# Recognizing a Mixed Greasy and Charged Face: A Nanobody against a DUF4279 Domain Protein

The target is a DUF4279 domain-containing protein from Erysipelotrichaceae, and the binder is a nanobody. The site poses a mixed chemical problem. Its strands carry greasy and aromatic residues (I6, F33, Y95) close to charged ones (R52, K56, D58), and a neighboring loop region adds V39, I46 and F48. A binder must cover the greasy surface while giving each charge a suitable partner.

No laboratory measurement stands behind what follows: the structures are computed, and so is every effect, called from how well a structure prediction model rates the interface. Residues are numbered sequentially along each chain.

Target sequence: MEDSGICSLIIKGENLNFKKIEKVIGIESTQKFEKGKIVSKVIGKIEFDLIRFDIKVDKGESPNNALNKLADTLLESKDFLKKNKDVYDIYLNCYIQSDYAQVNYVISSEVIKKISLLDLNLKISLLSWGGAELD

Starting nanobody, the first reference: QVQLVESGGGLVQSGDSLRLSCTASGRSFNDVLMGWYRQAPGKRRELVADILVGGKTDYADSVKGRFTISRDNTKDTVYLQMNSLKPEDTAVYYCNALNALTEIPYWGKGTQVTVSS

Co-folded model of the target and the binder:
Amino acid sequence: MEDSGICSLIIKGENLNFKKIEKVIGIESTQKFEKGKIVSKVIGKIEFDLIRFDIKVDKGESPNNALNKLADTLLESKDFLKKNKDVYDIYLNCYIQSDYAQVNYVISSEVIKKISLLDLNLKISLLSWGGAELD
Amino acid sequence: QVQLVESGGGLVQSGDSLRLSCTASGRSFNDVLMGWYRQAPGKRRELVADILVGGKTDYADSVKGRFTISRDNTKDTVYLQMNSLKPEDTAVYYCNALNALTEIPYWGKGTQVTVSS
Repeated sequence: MEDSGICSLIIKGENLNFKKIEKVIGIESTQKFEKGKIVSKVIGKIEFDLIRFDIKVDKGESPNNALNKLADTLLESKDFLKKNKDVYDIYLNCYIQSDYAQVNYVISSEVIKKISLLDLNLKISLLSWGGAELD
Repeated sequence: QVQLVESGGGLVQSGDSLRLSCTASGRSFNDVLMGWYRQAPGKRRELVADILVGGKTDYADSVKGRFTISRDNTKDTVYLQMNSLKPEDTAVYYCNALNALTEIPYWGKGTQVTVSS
């Protein structure tokens, strides 16, 4: 499989305690953004805190493997996530990019069950540019 | 709104090196995944290399050991160092990025690399 991507836990909100979140999740975050930081001339100031935990979908690997790793890590923290989901915007993201016009994935029943126990939305984002036969 | 601008392409001879750069205009420090893709005539656009904001990289098998992707978060720039170029590396090279805040992906317009034998 020549697809690649990233699977992520995203937490957005006000006054996030980044170090506490990292300790509860049990891994270092990939990226953190503080409310009020200027991100660009066009976008201006960020209006919220954001912390993200990313697992790269390696070339030739299934997004199911990355989702499984992420879910396993997060199950230890499910009570924290459930308690805070009404205060913060918390979701899983699966971003996949492909040079094929048609992409097929299996998300296993085991991974679906783990995600269901976390009680988090899963956002799926696919960028596919399709192969051009005659270019 | 956001544009990726590639530079550094050109015509070189087999065995030469080139360094491509890609800069996001109007943005800084907020792309979580950046990468280089290439498309040769009559072929699909394929992944060459990508890099996560934390530094983890991946490479196409055909370029491992010859190409190196890196990023400079202070300049919001990703680079592709291409060593030991072969005629088979001839393609248009495209930069791609995924924004960490908006989660919207975007592409550059490409830069031509031509490697003569």

In the starting model, binder L101 covers F33, V39 and I46 of the target, while binder D50 and D58 both pair with target K56.

**Trial 1.** The mutations are F29I in CDR1 + L52E in CDR2. The pair is strongly disfavored by the calculation, and the reference stands. In the reference, L52 rests against target T30 and F29 only grazes Q31. The variant has no reliable pose, so its new contacts cannot be read. Placing a charge where a greasy side chain sat may be part of the cost, though the two mutations are not separated.

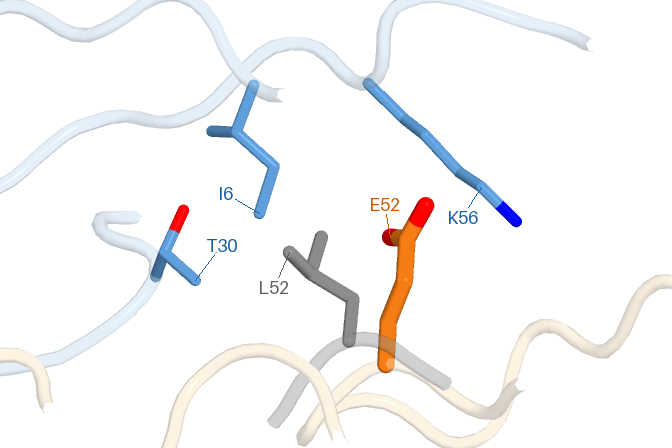
Close-up of L52E, with the old side chain in gray, the new one in orange, and target residues I6, T30 and K56 in blue. Only one of the repeated predictions is pictured each time, with dashes for its possible hydrogen bonds; the text goes by what most predictions agree on, which may be fewer bonds.

**Trial 2.** R27Y in CDR1 is combined with D50Y in CDR2. This variant falls far behind in the prediction and is not carried forward. Binder D50 forms a salt bridge with target K56, whereas R27 lies loosely near V39, S40 and I43. Tyrosine has no negative charge to offer K56, which plausibly hurts. The model does not settle on a placement that would show more.

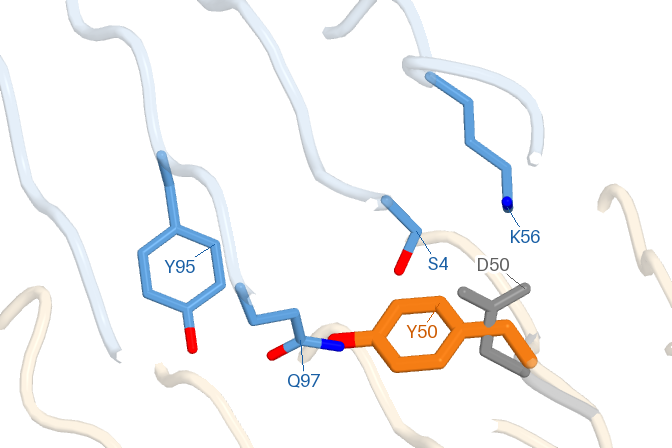
Close-up of D50Y, the variant laid onto the earlier design's pose, with target residues S4, K56, Y95 and Q97.

**Trial 3.** The mutations are K56Y in CDR2 + A100G in CDR3. Together they come out ahead in the prediction and become the new reference. Binder K56 had a salt bridge with target D58 but also lay against target K56, a like charge. Y56 covers both residues and hydrogen-bonds to D58, so relief from the lysine pair is a likely benefit. G100 gives up contact with F33 but keeps its backbone hydrogen bond to R52. Nearby, the backbone of N30 gains a hydrogen bond to Q31.

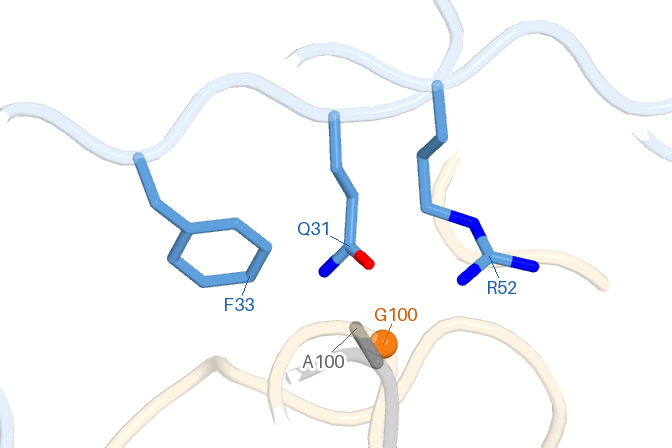
Close-up of A100G, with target residues Q31, F33 and R52.

**Trial 4.** D58E in CDR2 joins N99Q in CDR3. The calculation strongly disfavors the combination, and the reference is unchanged. Binder D58 pairs with target K56 and hydrogen-bonds to the backbone of K59, despite having the like-charged target D58 beside it. Glutamate keeps the charge, so charge alone cannot explain the drop; its extra length may fit poorly. N99, which only skims I43, changes too, and no dependable pose remains to apportion the effect.

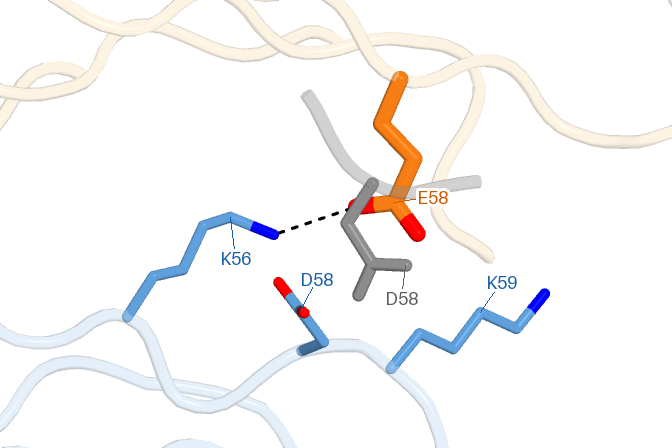
Close-up of D58E, with target residues K56, D58 and K59.

**Trial 5.** The mutations are D31F in CDR1 + L98I in CDR3. The pair is favored by the calculation and is carried forward. Residue 31 makes only slight contact with target Q31 before and after. I98 keeps its contact with Y95 but leaves I6, which binder L33 now covers. R44 and R45 gain hydrogen bonds to target D99, while Y37 loses one to S4 and E103 loses one to Y91. These mixed exchanges do not show which mutation matters.

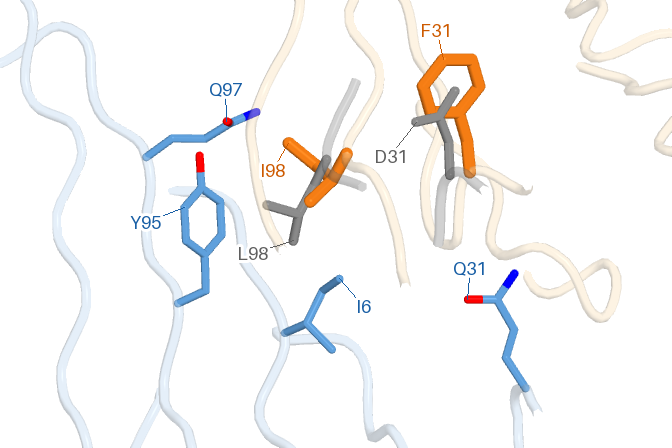
Close-up of L98I and D31F, with target residues I6, Q31, Y95 and Q97.

**Trial 6.** Four mutations are made: F29I + V32P in CDR1 and I98L + N99S in CDR3. The set comes out far behind in the prediction, leaving the reference in place. P32 still touches Q31 but no longer R52. I29 shifts from S40 to V39, and L98 stays on Y95. Elsewhere, L33 leaves I6 and R44 loses its contacts with D99. Proline's rigidity may disturb CDR1, but four simultaneous changes leave the cause open.

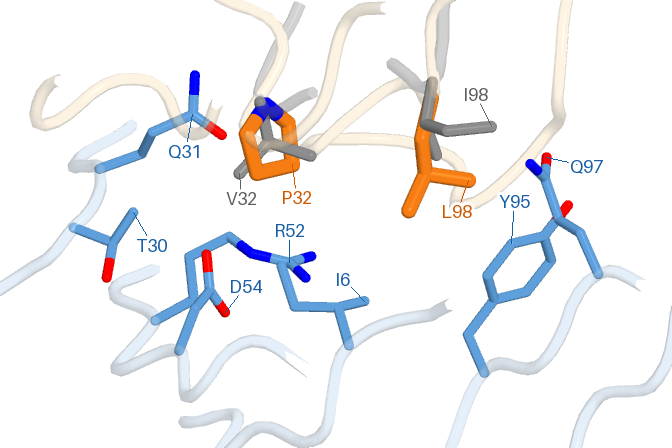
Close-up of V32P and I98L, with target residues I6, T30, Q31, R52, D54, Y95 and Q97.

**Trial 7.** R27L in CDR1 is paired with D58S in CDR2. This variant is disfavored by the calculation, and the reference is kept. L27 gains a contact with S40. S58, however, loses both the salt bridge to target K56 and the hydrogen bond to the backbone of K59, retaining only faint contact with the two lysines. An uncharged serine probably serves this lysine-rich spot less well than aspartate.

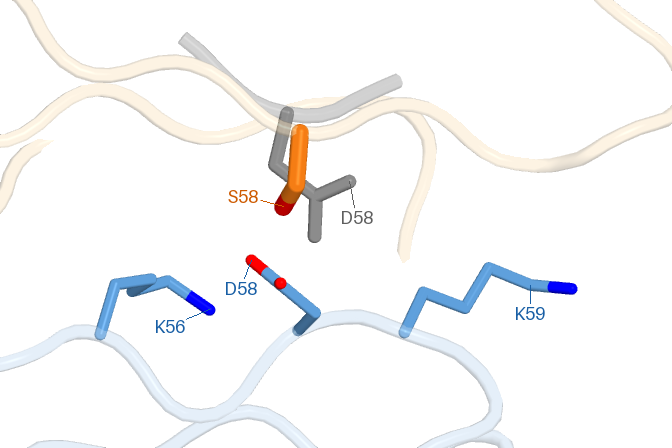
Close-up of D58S, with target residues K56, D58 and K59.

**Trial 8.** The mutations are F29I in CDR1, G54T in CDR2, and N99D + E103D in CDR3. The prediction puts this set ahead, and all four enter the reference. I29 lies against F33 and V39, and T54 adds contact with T30. D103 gives up the salt bridge to K123 but keeps the one to R52 and the hydrogen bond to N93. D99 has no lasting partner. The side chain of S28 gains hydrogen bonds to the backbone of I38 and V39. Greasy I29 suits its greasy neighbors, but the gain belongs to the set.

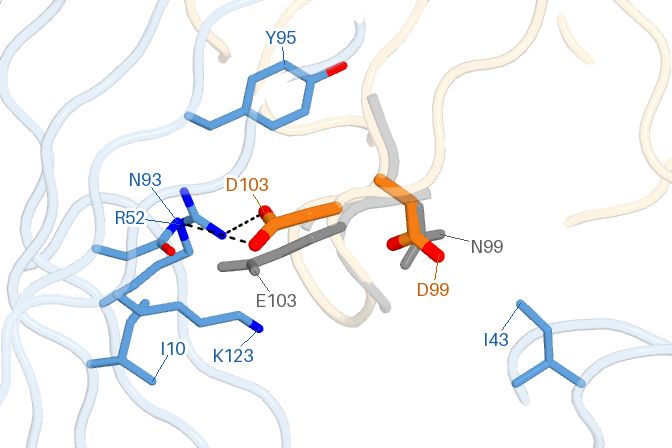
Close-up of E103D and N99D, with target residues I10, I43, R52, N93, Y95 and K123.

**Trial 9.** I29F in CDR1, G55T in CDR2, and I98L + G100A in CDR3 are tried together. The variant comes out behind in the prediction and is set aside. A100 gains contact with F33 and keeps the backbone hydrogen bond to R52, while L98 stays on Y95. F29 holds F33 and V39 less well than I29 did, and the side-chain hydrogen bonds of S28 disappear. Weaker CDR1 contacts may contribute, but the mutations cannot be ranked.

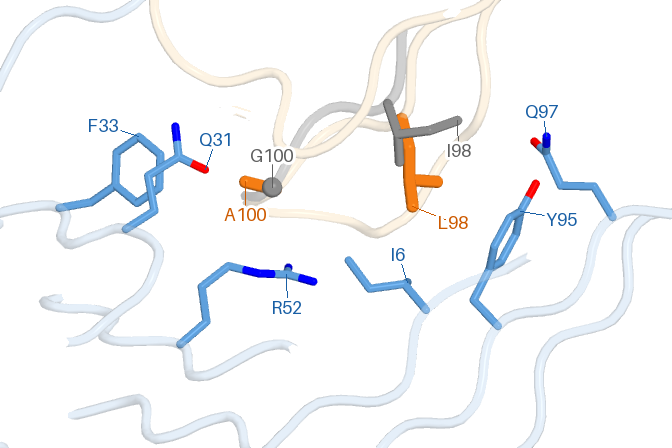
Close-up of G100A and I98L, with target residues I6, Q31, F33, R52, Y95 and Q97.

**Trial 10.** The mutations are I29M in CDR1 + L101P in CDR3. The calculation disfavors them, so the reference remains. L101 covers F33, I46 and F48; P101 reaches F33 and V39 instead. M29 moves to S40, and S28 loses its hydrogen bonds to I38 and V39. New contacts from R27, N30 and T102 do not offset this. Proline, smaller than leucine, probably fills the greasy patch less fully.

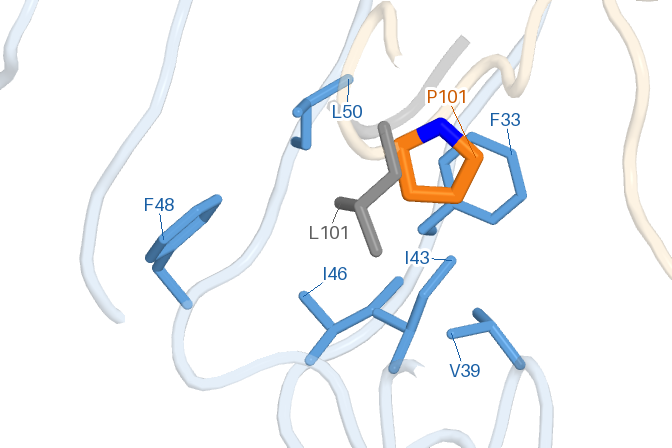
Close-up of L101P, with target residues F33, V39, I43, I46, F48 and L50.

**Trial 11.** G26A in CDR1, D58Y in CDR2, and N96K + L101P in CDR3 are combined. The result is far behind in the prediction, and nothing is carried forward. At stake are the salt bridge of binder D58 with target K56, the hydrogen bond of N96 to Q97, and the greasy contacts of L101. Tyrosine cannot replace the charge of D58, a plausible loss. With the pose uncertain, the shares of the four mutations stay unknown.

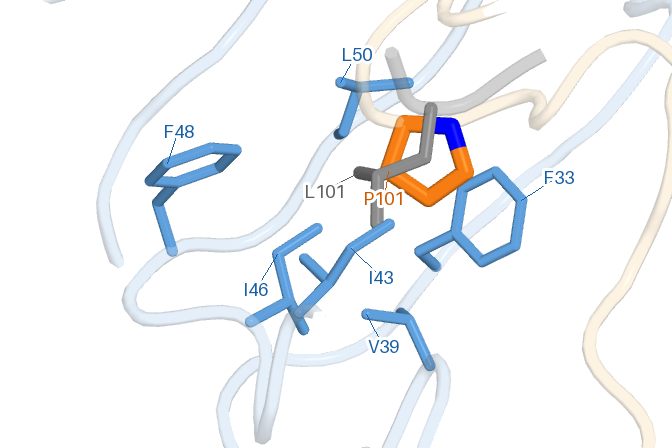
Close-up of L101P, made here alongside other mutations, with target residues F33, V39, I43, I46, F48 and L50.

**Trial 12.** Both mutations, G100R + P105A, lie in CDR3. They are strongly disfavored by the calculation, and the reference holds. G100 uses its backbone to hydrogen-bond to R52, and P105 rests on L127. Arginine is far bulkier than glycine and brings a positive charge near R52, so crowding or repulsion may be to blame. The pose is too uncertain to confirm either, and P105A may also contribute.

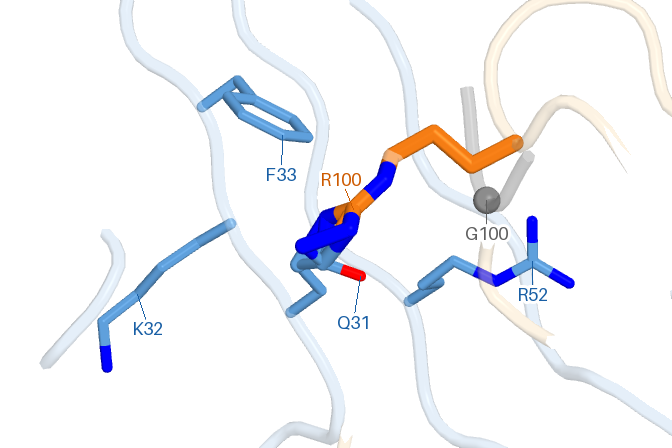
Close-up of G100R, with target residues Q31, K32, F33 and R52.

**Trial 13.** The mutations are G26E + F31M + L33I in CDR1 and Y56R in CDR2. The set lands far behind in the prediction and is dropped. R56 forms a salt bridge with target D58 but gives up the contact with target K56. I33 loses hold of both I6 and K56, and D103 loses its hydrogen bond to N93. A positive charge near target K56 is a likely drawback, as is the lost greasy contact, but neither is isolated.

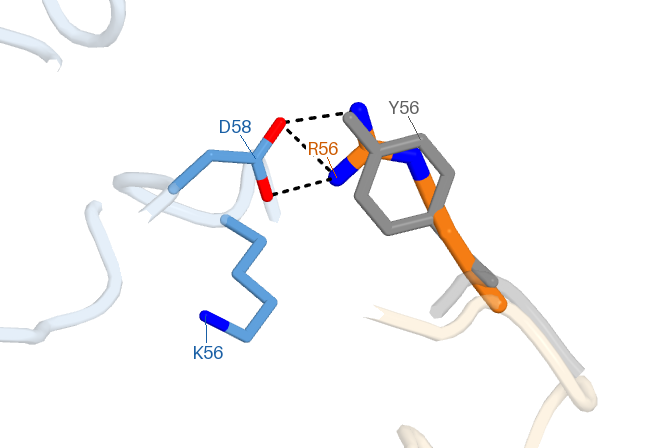
Close-up of Y56R, with target residues K56 and D58.

**Trial 14.** Y56K in CDR2 is joined by I98L + D99N + D103E in CDR3. The calculation strongly disfavors this variant, and the reference stays. K56 of the binder pairs with target D58, and E103 forms salt bridges with both R52 and K123, yet these added charge pairs do not rescue it. S28 loses all its hydrogen bonds to I38 and V39. Returning a lysine to the neighborhood of target K56 may again be unfavorable.

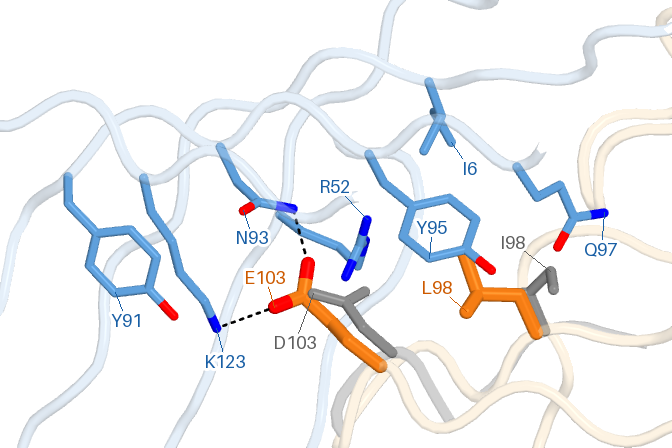
Close-up of D103E and I98L, with target residues I6, R52, Y91, N93, Y95, Q97 and K123.

**Trial 15.** The mutations are G26F in CDR1 + L101T in CDR3. The pair comes out behind in the prediction, so the reference is retained. T101 still touches F33 and I46 but loses F48. F26 finds K41, while S28 loses its hydrogen bonds to V39 and I29 moves from F33 to S40. Threonine is smaller and more polar than leucine, which probably suits this greasy patch less well.

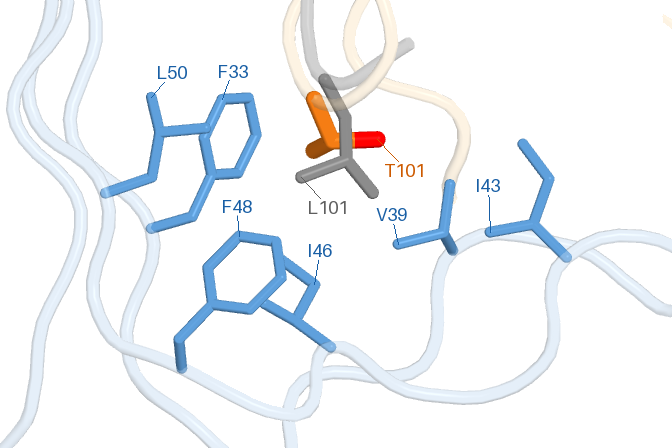
Close-up of L101T, with target residues F33, V39, I43, I46, F48 and L50.

**Trial 16.** I98L + G100I are both in CDR3. The variant is strongly disfavored by the calculation and goes no further. I100 touches Q31, F33 and R52 and keeps the backbone hydrogen bond, so the contact list looks richer. Yet S28 loses its side-chain hydrogen bonds and I29 leaves F33. Bulk at position 100 may displace neighboring parts of the interface, although I98L is present too.

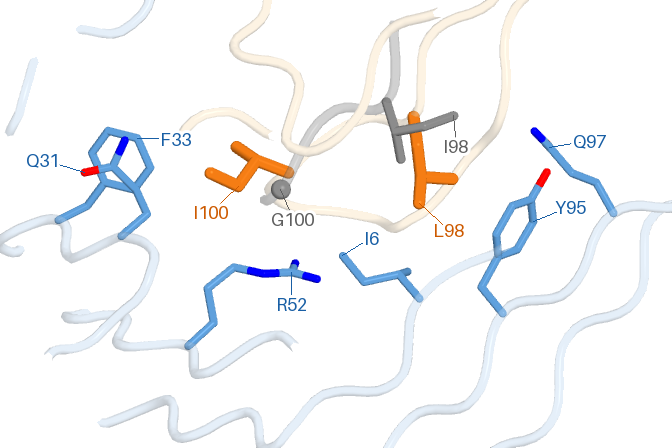
Close-up of G100I and I98L, with target residues I6, Q31, F33, R52, Y95 and Q97.

**Trial 17.** The two mutations, I29E + L33W, are in CDR1. They come out behind in the prediction, and the reference is unchanged. W33 reaches S4, G5, I6, K56, Y95 and Q97, far more than L33 did. E29, however, barely meets F33 and loses V39, while binder D58 loses its salt bridge with target K56. A charged glutamate is probably a poor match for greasy F33 and V39.

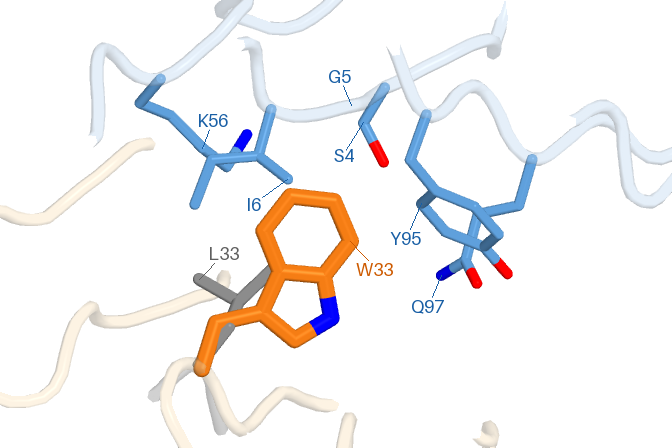
Close-up of L33W, with target residues S4, G5, I6, K56, Y95 and Q97.

The best design overall is therefore the reference set in Trial 8, carrying F29I, D31F, G54T, K56Y, L98I, N99D, A100G and E103D. The calculation places it far ahead of the start, with a confidently predicted interface.

Final sequence: QVQLVESGGGLVQSGDSLRLSCTASGRSINFVLMGWYRQAPGKRRELVADILVTGYTDYADSVKGRFTISRDNTKDTVYLQMNSLKPEDTAVYYCNAIDGLTDIPYWGKGTQVTVSS

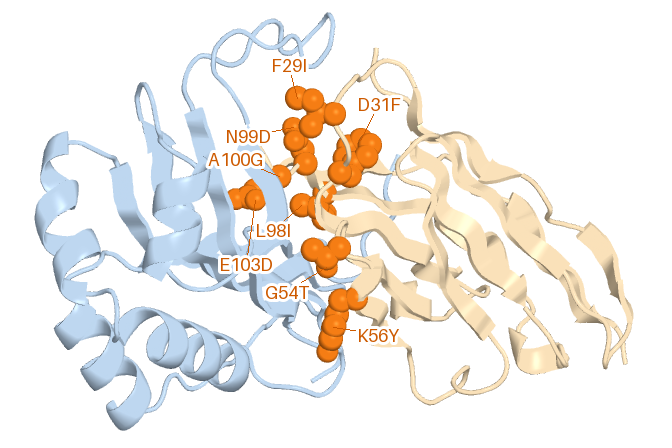
The whole final complex, with the target in pale blue, the binder in pale orange, and the side chains that differ from the start as orange spheres.

What does this target want from a binder? The predictions favor a greasy side chain at position 101, where leucine covers F33, I46 and F48; proline and threonine both trail in mixed sets. They favor aspartate at 50 and 58 to answer target K56. At 58, glutamate, serine and tyrosine all fall behind, so both charge and size seem to count. At 56, tyrosine is preferred to lysine or arginine, perhaps because it meets target K56 without a like charge.

Position 100 appears to want glycine, with arginine and isoleucine in the variants that fall furthest. Isoleucine at 29 suits F33 and V39 in the final setting, but F29I also appeared in two losing sets, so its value may depend on context. Isoleucine at 98 and aspartate at 103 belong to winning sets, though neither was tested alone. The main things to avoid are bulk at 100, positive charge at 56 and loss of the negative charge at 58. Extra contacts are no guarantee either: L33W and G100I both add them in variants that the prediction ranks lower.